Scientist: A phenylalanine on a strand of our target, Holliday junction resolvase, stands out in the site, with several binder side chains gathered around it. The binder is a 69-residue helical minibinder.

Target sequence: MTKTPSYVLGRAREHSLRYKLIREGWFCIRCQGSAGGMPSANIKPVDLIAVRKGAVSFIQVSKRLNDISDEERKELRRLGRKYGARPVIAYKIGNDWMMKSIR

Starting binder: QKSIEHLIKYAIDKAVEINGKNPKEKLELLEEMLEERKGDPEYNENIKGIIKYIEEKIKKVKKEIEEEQ

Modelled complex:
């Protein structure tokens, strides 16, 4: 039985959160879009762009909060300021998603 | 691939389309989005471009409301 590669697990976490947000009334896309006419861009470290009401959020998805480096946090904040989006880290505690706004 | 600005505009457009049930609700969402960005202390060319896009969509939705009356 082969182990699931970490990039597959990371992508699955992104999809899991995206579907949860959509069910909760957000619009949400992955920046590393799939095939076909869906727009995409490689915007490290932004994994998801989500919209609710007046706010756009740049979301970086992680297994654990402390897996996100200081450099990544700084870049997420910079991009948020540059484009008027809220920088957010999404991570799991057990089976629950946590959303932390960073500045 | 498309720019991050294009992705934001796409996301705004789709959020309004999906969550605005009628032209009046679409307008409310767009005006909320405009207010959020006009209050941003980091006003810059990228935010200005997004504001212009939202203002263009507001004009279109207002025209739709007028045509339905």
């Amino acid at each position: 039985m082969t182990k699931t590669p970490s990039y597959v697990l990371g992508r699955a976490r992104e999809h899991s959160l995206r579907y949860k947000l959509i069910r909760e009334g957000w619009f949400c896309i992955r920046c590393q879009g799939s095939a076909g006419g869906m727009p995409s861009a490689n915007i490290k470290p932004v994994d998801l762009i989500a919209v609710r009401k007046g706010a756009v959020s740049f979301i970086q998805v992680s297994k654990r909060l402390n897996d996100i480096s200081d450099e990544e946090r700084k870049e997420l904040r910079r991009l948020g300021r540059k484009y008027g989006a809220r920088p957010v880290i999404a991570y799991k505690i057990g089976n629950d998603w946590m959303m932390k706004s960073i500045r | 691939q498309k720019s991050i600005e294009h992705l934001i505009k796409y996301a705004i457009d789709k959020a309004v389309e999906i969550n605005g049930k009628n032209p009046k609700e679409k307008l409310e969402l767009l005006e909320e989005m405009l207010e959020e960005r006009k209050g941003d202390p980091e006003y810059n060319e990228n935010i200005k471009g997004i504001i212009k896009y939202i203002e263009e969509k507001i004009k279109k939705v207002k025209k739709e409301i007028e045509e339905e009356q």

Colleague: That is the target's Phe27, which faces the binder's first helix. The second helix lies by the target's Lys53 and Gly54, and the following loop and third helix meet its Arg81 to Gly84. All structures and outcomes here are computed, with nothing measured in an assay.

Scientist: If the binder carried Leu29Phe/Glu32Asp, would it beat the starting design?

Colleague: Probably not; it is predicted to fall far short. In helix 2, Phe29 rests against the target's Val51 and Lys53, where leucine only grazed Lys53. The shorter Asp32 loses a faint touch with target Gly54. These contacts don't explain so large a loss.

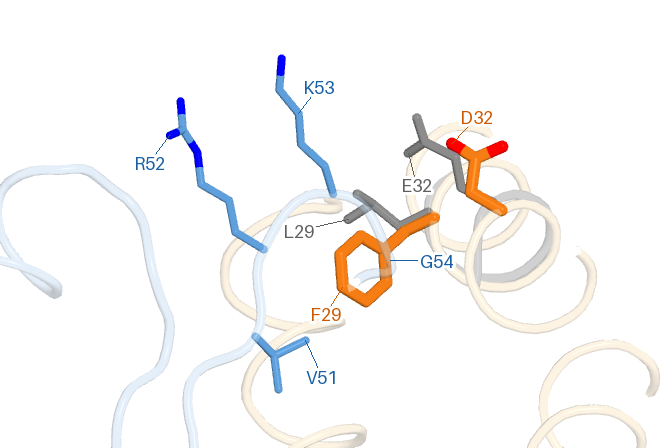
Leu29Phe/Glu32Asp near target Val51, Lys53 and Gly54, with old side chains gray, new ones orange and target residues blue. Here and below, any dashes link polar atoms that lie close in one sampled model; the discussion ignores those that don't recur across predictions.

Scientist: How does Glu36Lys/Asp40Gln rank against the running best?

Colleague: Far below, as modelled. The binder's Glu36 formed a salt bridge with target Arg86. Lysine lies against target Gly54 and Ala55 but brings a like charge near that arginine, a plausible cost. In the loop, Gln40 also gives up a light touch with target Gly84.

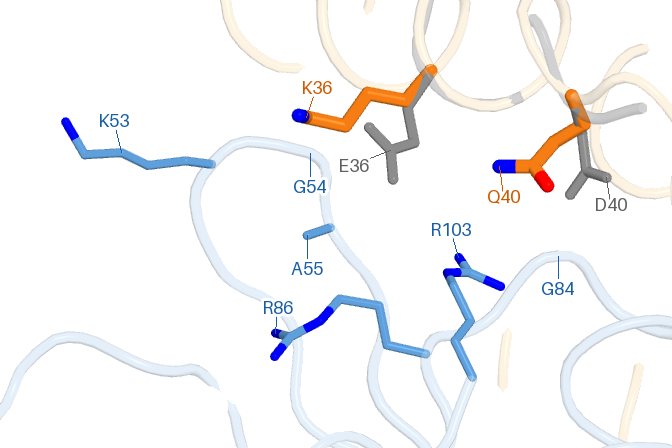
Glu36Lys/Asp40Gln near target Gly54, Gly84 and Arg86.

Scientist: Judge Arg37Gln/Asn44Thr: does binding drop?

Colleague: Yes, predicted binding drops sharply, and the binder can't be placed reliably. Its Arg37 and Asn44 had hydrogen-bonded to the backbone of target Gly54 and Lys82, respectively. Both replacements are shorter, and either could be responsible.

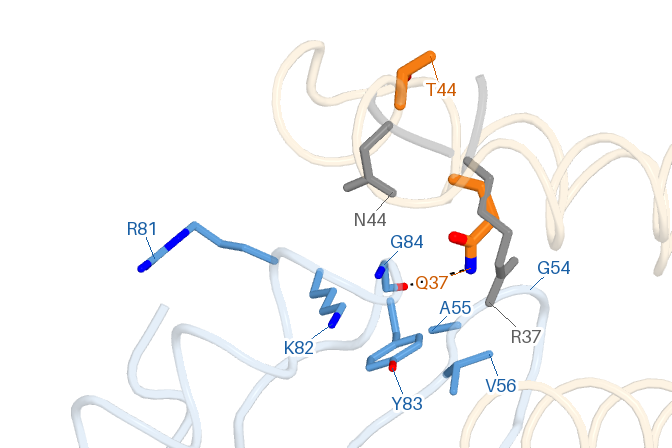
Arg37Gln/Asn44Thr near target Gly54 and Lys82.

Scientist: Does Glu32Ser/Arg37Phe improve affinity?

Colleague: No, computed affinity falls a long way. Ser32 gains a hydrogen bond to the target's Gly54 backbone, while Phe37 trades arginine's bond there for contact with target Val56 and Gly84. The two effects are entangled in this trial.

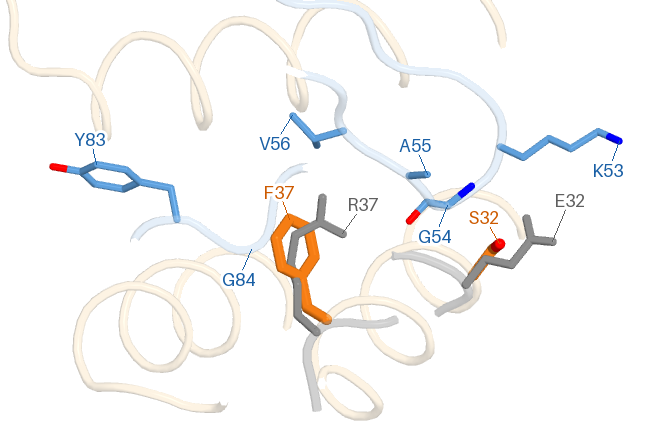
Glu32Ser/Arg37Phe near target Gly54, Val56 and Gly84.

Scientist: Would Ile4His/His6Met outdo the running best?

Colleague: Probably not; it ranks far lower, with an uncertain placement. Early in helix 1, Ile4 nestled against target Ile43 and Tyr83, and His6 against target Pro39. A polar ring may suit the first, greasy patch poorly, though both positions change.

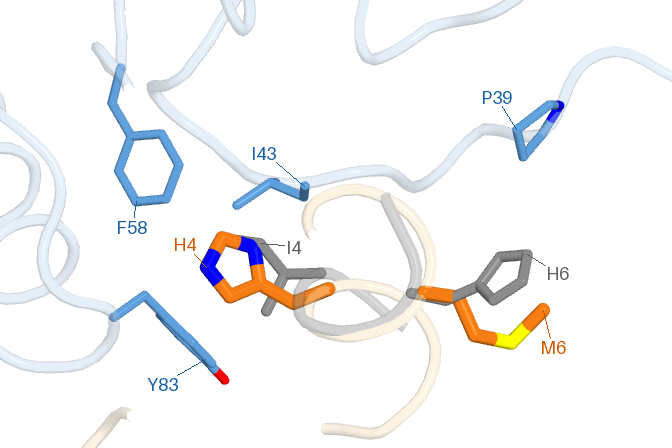
Ile4His/His6Met, laid onto the earlier pose, near target Pro39, Ile43 and Tyr83.

Scientist: Where does Glu36Phe rank?

Colleague: Below the running best in predicted binding. The ring lies against target Gly54, Ala55 and Arg86, but it cannot form glutamate's salt bridge. The added surface apparently doesn't repay the lost charge pairing.

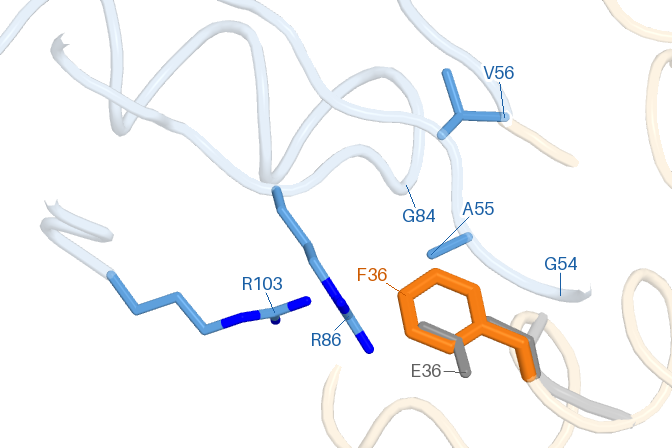
Glu36Phe near target Gly54, Ala55 and Arg86.

Scientist: Does binding drop with Ile8Tyr/Arg37Tyr?

Colleague: Yes, steeply in the prediction, which settles on no dependable arrangement. The binder's Ile8 sat against target Phe58 and Tyr83, where tyrosine may be too bulky. The other mutation removes the arginine that bonded to target Gly54.

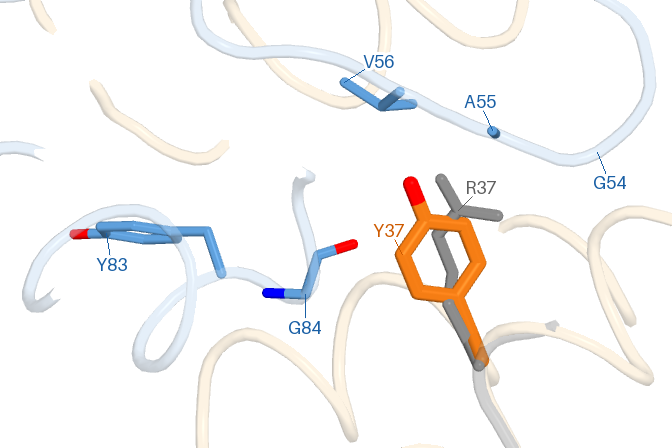
Arg37Tyr, laid onto the earlier pose, near target Gly54, Val56 and Gly84.

Scientist: Is affinity better with Arg37Phe alone?

Colleague: No, it is predicted to be much worse. The ring again meets target Val56 and Gly84, and the bond to Gly54 is gone. This mutation is enough for a large loss, suggesting that the target's backbone here wants a long hydrogen-bond donor.

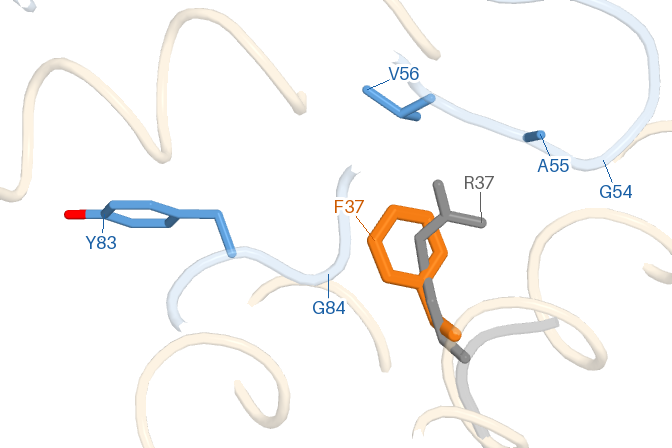
Arg37Phe near target Gly54, Val56 and Gly84.

Scientist: Supposing Lys14His/Arg37Ala were built, would it beat the running best?

Colleague: Probably not; it falls far behind, and its position is unresolved. Lys14 in helix 1 had lain against target Phe27. Alanine cannot replace Arg37's bond to target Gly54, which fits the earlier losses, though His14 may contribute.

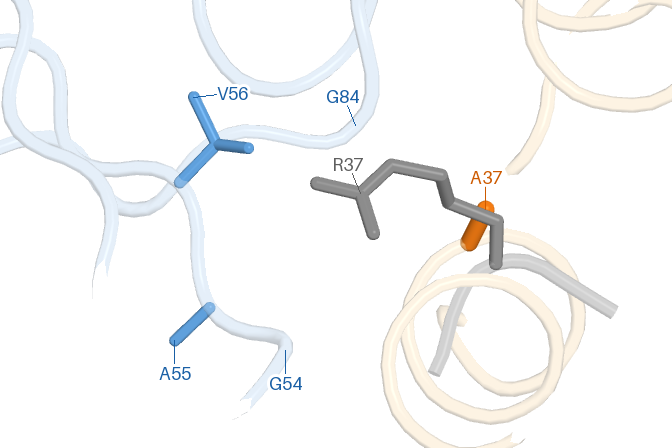
Arg37Ala near target Gly54 and Val56.

Scientist: How should Glu36Phe/Asp40Ala be ranked?

Colleague: Below the running best, by prediction. Phe36 spreads across target Gly54, Ala55 and Gly84 to Arg86, while Ala40 loses its light touch on Gly84. Both the salt bridge and binder Arg37's bond to Gly54 disappear, and wider contact doesn't seem to compensate.

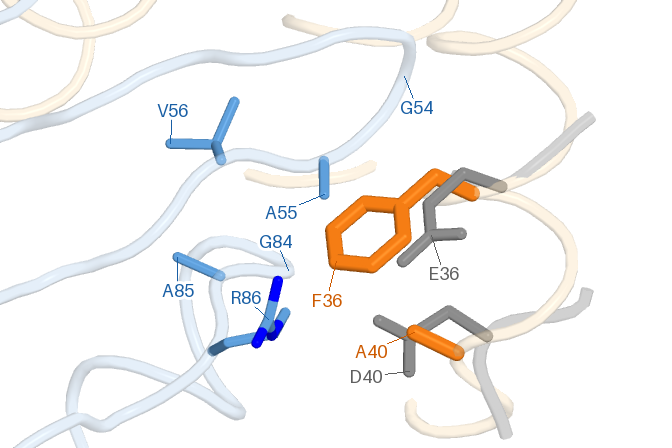
Glu36Phe/Asp40Ala near target Gly54, Gly84 and Arg86.

Scientist: Judge Tyr10His/Ala11Lys: does binding fall?

Colleague: Yes, modelled binding falls heavily, with no trustworthy docking. In helix 1, Tyr10 covered target Phe27, Ile29 and Pro39, and Ala11 sat against Phe27. Histidine offers less nonpolar surface, and lysine may crowd a charge into the space of a methyl group.

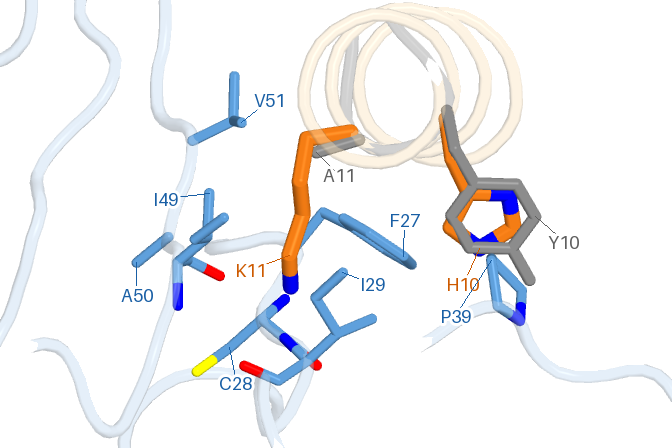
Tyr10His/Ala11Lys, laid onto the earlier pose, near target Phe27, Ile29 and Pro39.

Scientist: Does Ile4Asp/Met33Ala raise affinity?

Colleague: No, expected affinity is far lower, and the placement is doubtful. Aspartate puts a charge where Ile4 met target Ile43 and Tyr83, and alanine removes most of the helix 2 side chain that touched target Gly54. Either could hurt.

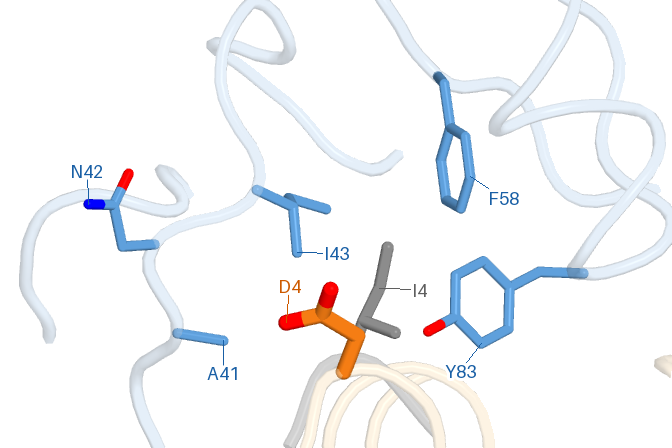
Ile4Asp near target Ile43, Phe58 and Tyr83.

Scientist: Would Tyr10Phe/Lys14Tyr beat the running best?

Colleague: Probably not; it ranks far beneath it, without a reliable binding mode. Both binder positions touched target Phe27. One loses a hydroxyl and the other swaps a flexible, charged chain for a ring, but the contacts don't reveal which matters.

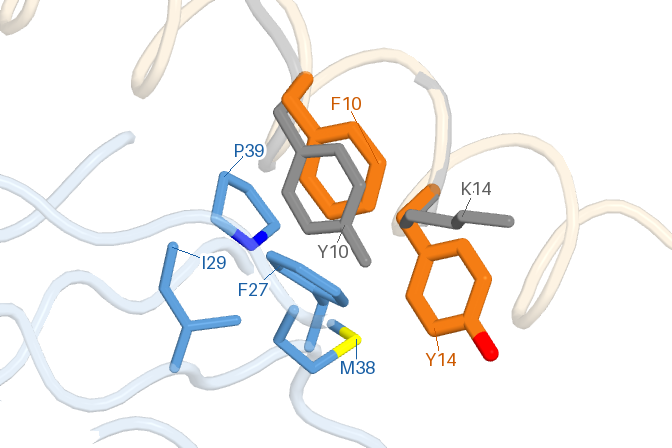
Tyr10Phe/Lys14Tyr near target Phe27, Ile29 and Pro39.

Scientist: How does Leu29Ile/Asn46Pro compare?

Colleague: It is predicted to bind less well. The binder's Ile29 makes fuller contact with target Lys53, and Pro46 in helix 3 keeps asparagine's partners, target Lys82 and Tyr83. The contacts leave the decline unexplained.

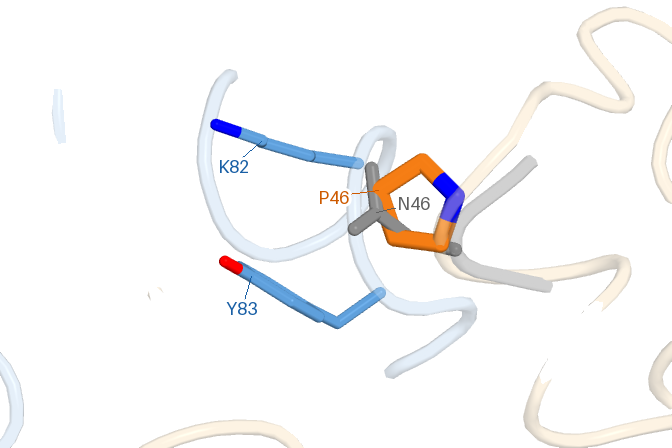
Asn46Pro near target Lys82 and Tyr83.

Scientist: Does binding drop with Met33Leu?

Colleague: No, predicted binding climbs, and this becomes the running best. Leucine keeps methionine's contact with target Gly54 and adds Lys53. Binder Glu32 also settles against Lys53, and Arg37 gains a bond to the target's Gly84 backbone. The less flexible, branched side chain may seat helix 2 better.

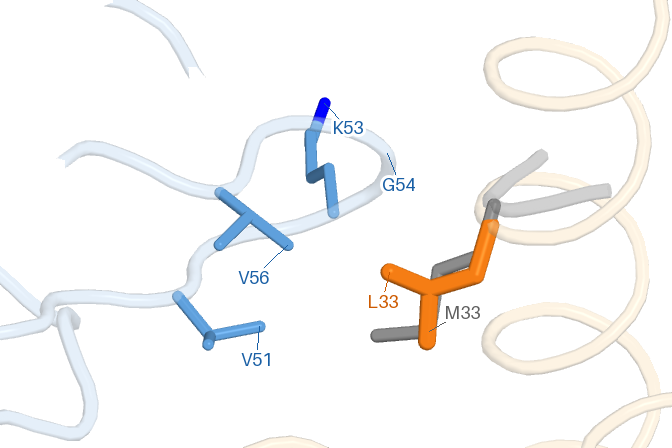
Met33Leu near target Val51, Lys53 and Gly54.

Scientist: With Leu33 in place, does Glu36Phe improve affinity?

Colleague: No, computed affinity drops sharply. The ring touches target Arg86, but the salt bridge and the contact with Gly54 go. Binder Arg37 also loses its bond to Gly54, and binder Glu42 its salt bridge with target Arg81, so the disruption appears to spread.

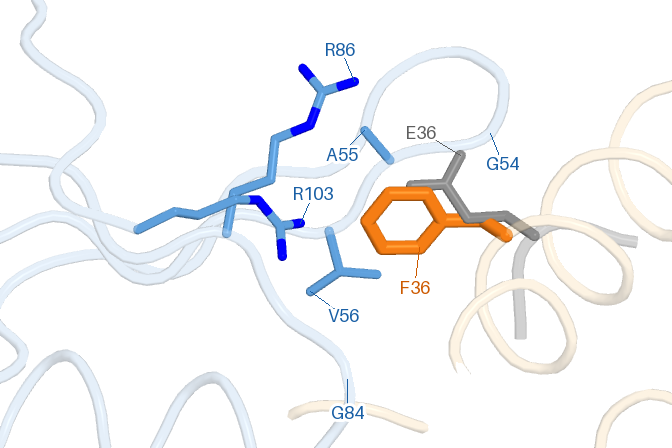
Glu36Phe near target Gly54, Gly84 and Arg86.

Scientist: Would Glu32Asp/Glu36Lys surpass the running best?

Colleague: Probably not; it is predicted to trail badly. Asp32 only brushes target Lys53 and Gly54. Lys36 bonds to the Lys53 backbone but forfeits the salt bridge with target Arg86. Binder Arg37 and Asn44 also lose their bonds to target Gly54 and Lys82.

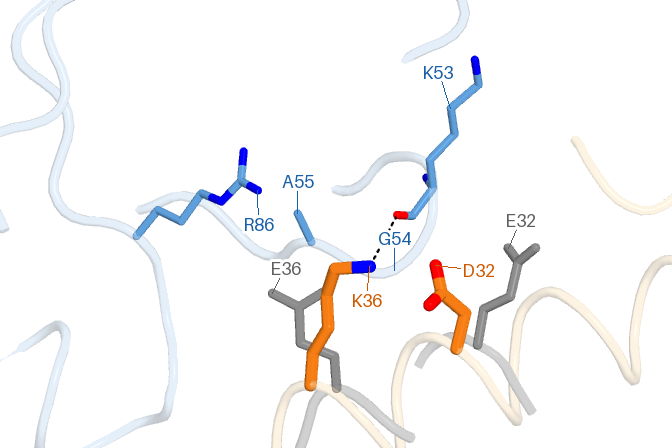
Glu32Asp/Glu36Lys near target Lys53, Gly54 and Arg86.

Scientist: Where does Asn19Leu/Asn44Thr rank?

Colleague: Above the running best in predicted binding, so both mutations are kept. Late in helix 1, Asn19 only skimmed target Gly25 and Phe27, whereas leucine lies against Trp26 and Phe27, a natural match for aromatic residues. Thr44 keeps the bond to the target's Lys82 backbone but loses the one to Arg81. Leu19 may be the source of the gain, but this trial doesn't isolate it.

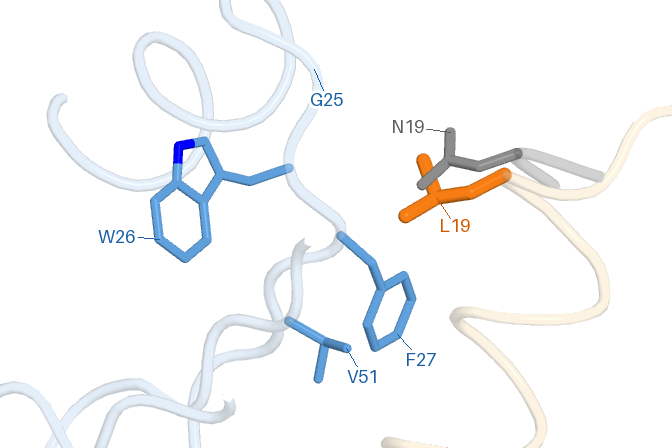
Asn19Leu near target Gly25, Trp26 and Phe27.

Scientist: Judge Ser3Pro/Ile4Val: does binding drop?

Colleague: No, it rises in the prediction, and both are carried forward. Pro3 still touches target Ala41, and Val4 still meets target Ile43 and Tyr83. Proline may steady the start of helix 1, and valine stays nonpolar, but the unchanged partners don't explain the gain.

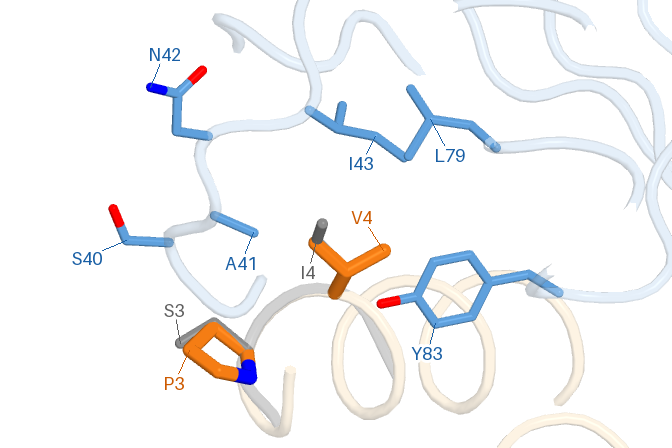
Ser3Pro/Ile4Val near target Ala41, Ile43 and Tyr83.

Scientist: Which design is best overall?

Colleague: That one, Ser3Pro/Ile4Val/Asn19Leu/Met33Leu/Asn44Thr. Its predicted binding is far better than the starting design's, and its interface is modelled with confidence.

Final binder: QKPVEHLIKYAIDKAVEILGKNPKEKLELLEELLEERKGDPEYTENIKGIIKYIEEKIKKVKKEIEEEQ

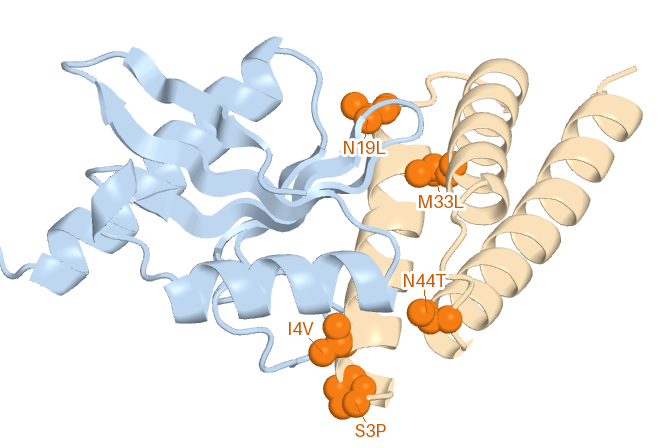
The final complex, with the target pale blue, the binder pale orange and side chains that differ from the start as orange spheres.

Scientist: What does this target want from a binder?

Colleague: The predictions favor a largely nonpolar face on helix 1. The binder's Val4, Leu7 and Ile8 cover the target's Ile43, Ile49, Phe58 and Tyr83. Its Tyr10 meets target Ile29 and Pro39, while its Lys14, Ala15, Ile18 and Leu19 surround target Phe27.

On helix 2, they favor leucine at 33 beside target Gly54, glutamate at 36 for target Arg86, and arginine at 37 for the backbone of target Gly54 and Gly84. In the loop, a small hydrogen-bonding residue at 44 serves the target's Lys82 backbone.

They disfavor replacing Glu36 or Arg37, even with a ring that touches more of the target. Polar or charged residues at binder positions 4 and 11, and extra bulk at 8, also look best avoided, though that evidence comes only from paired mutations.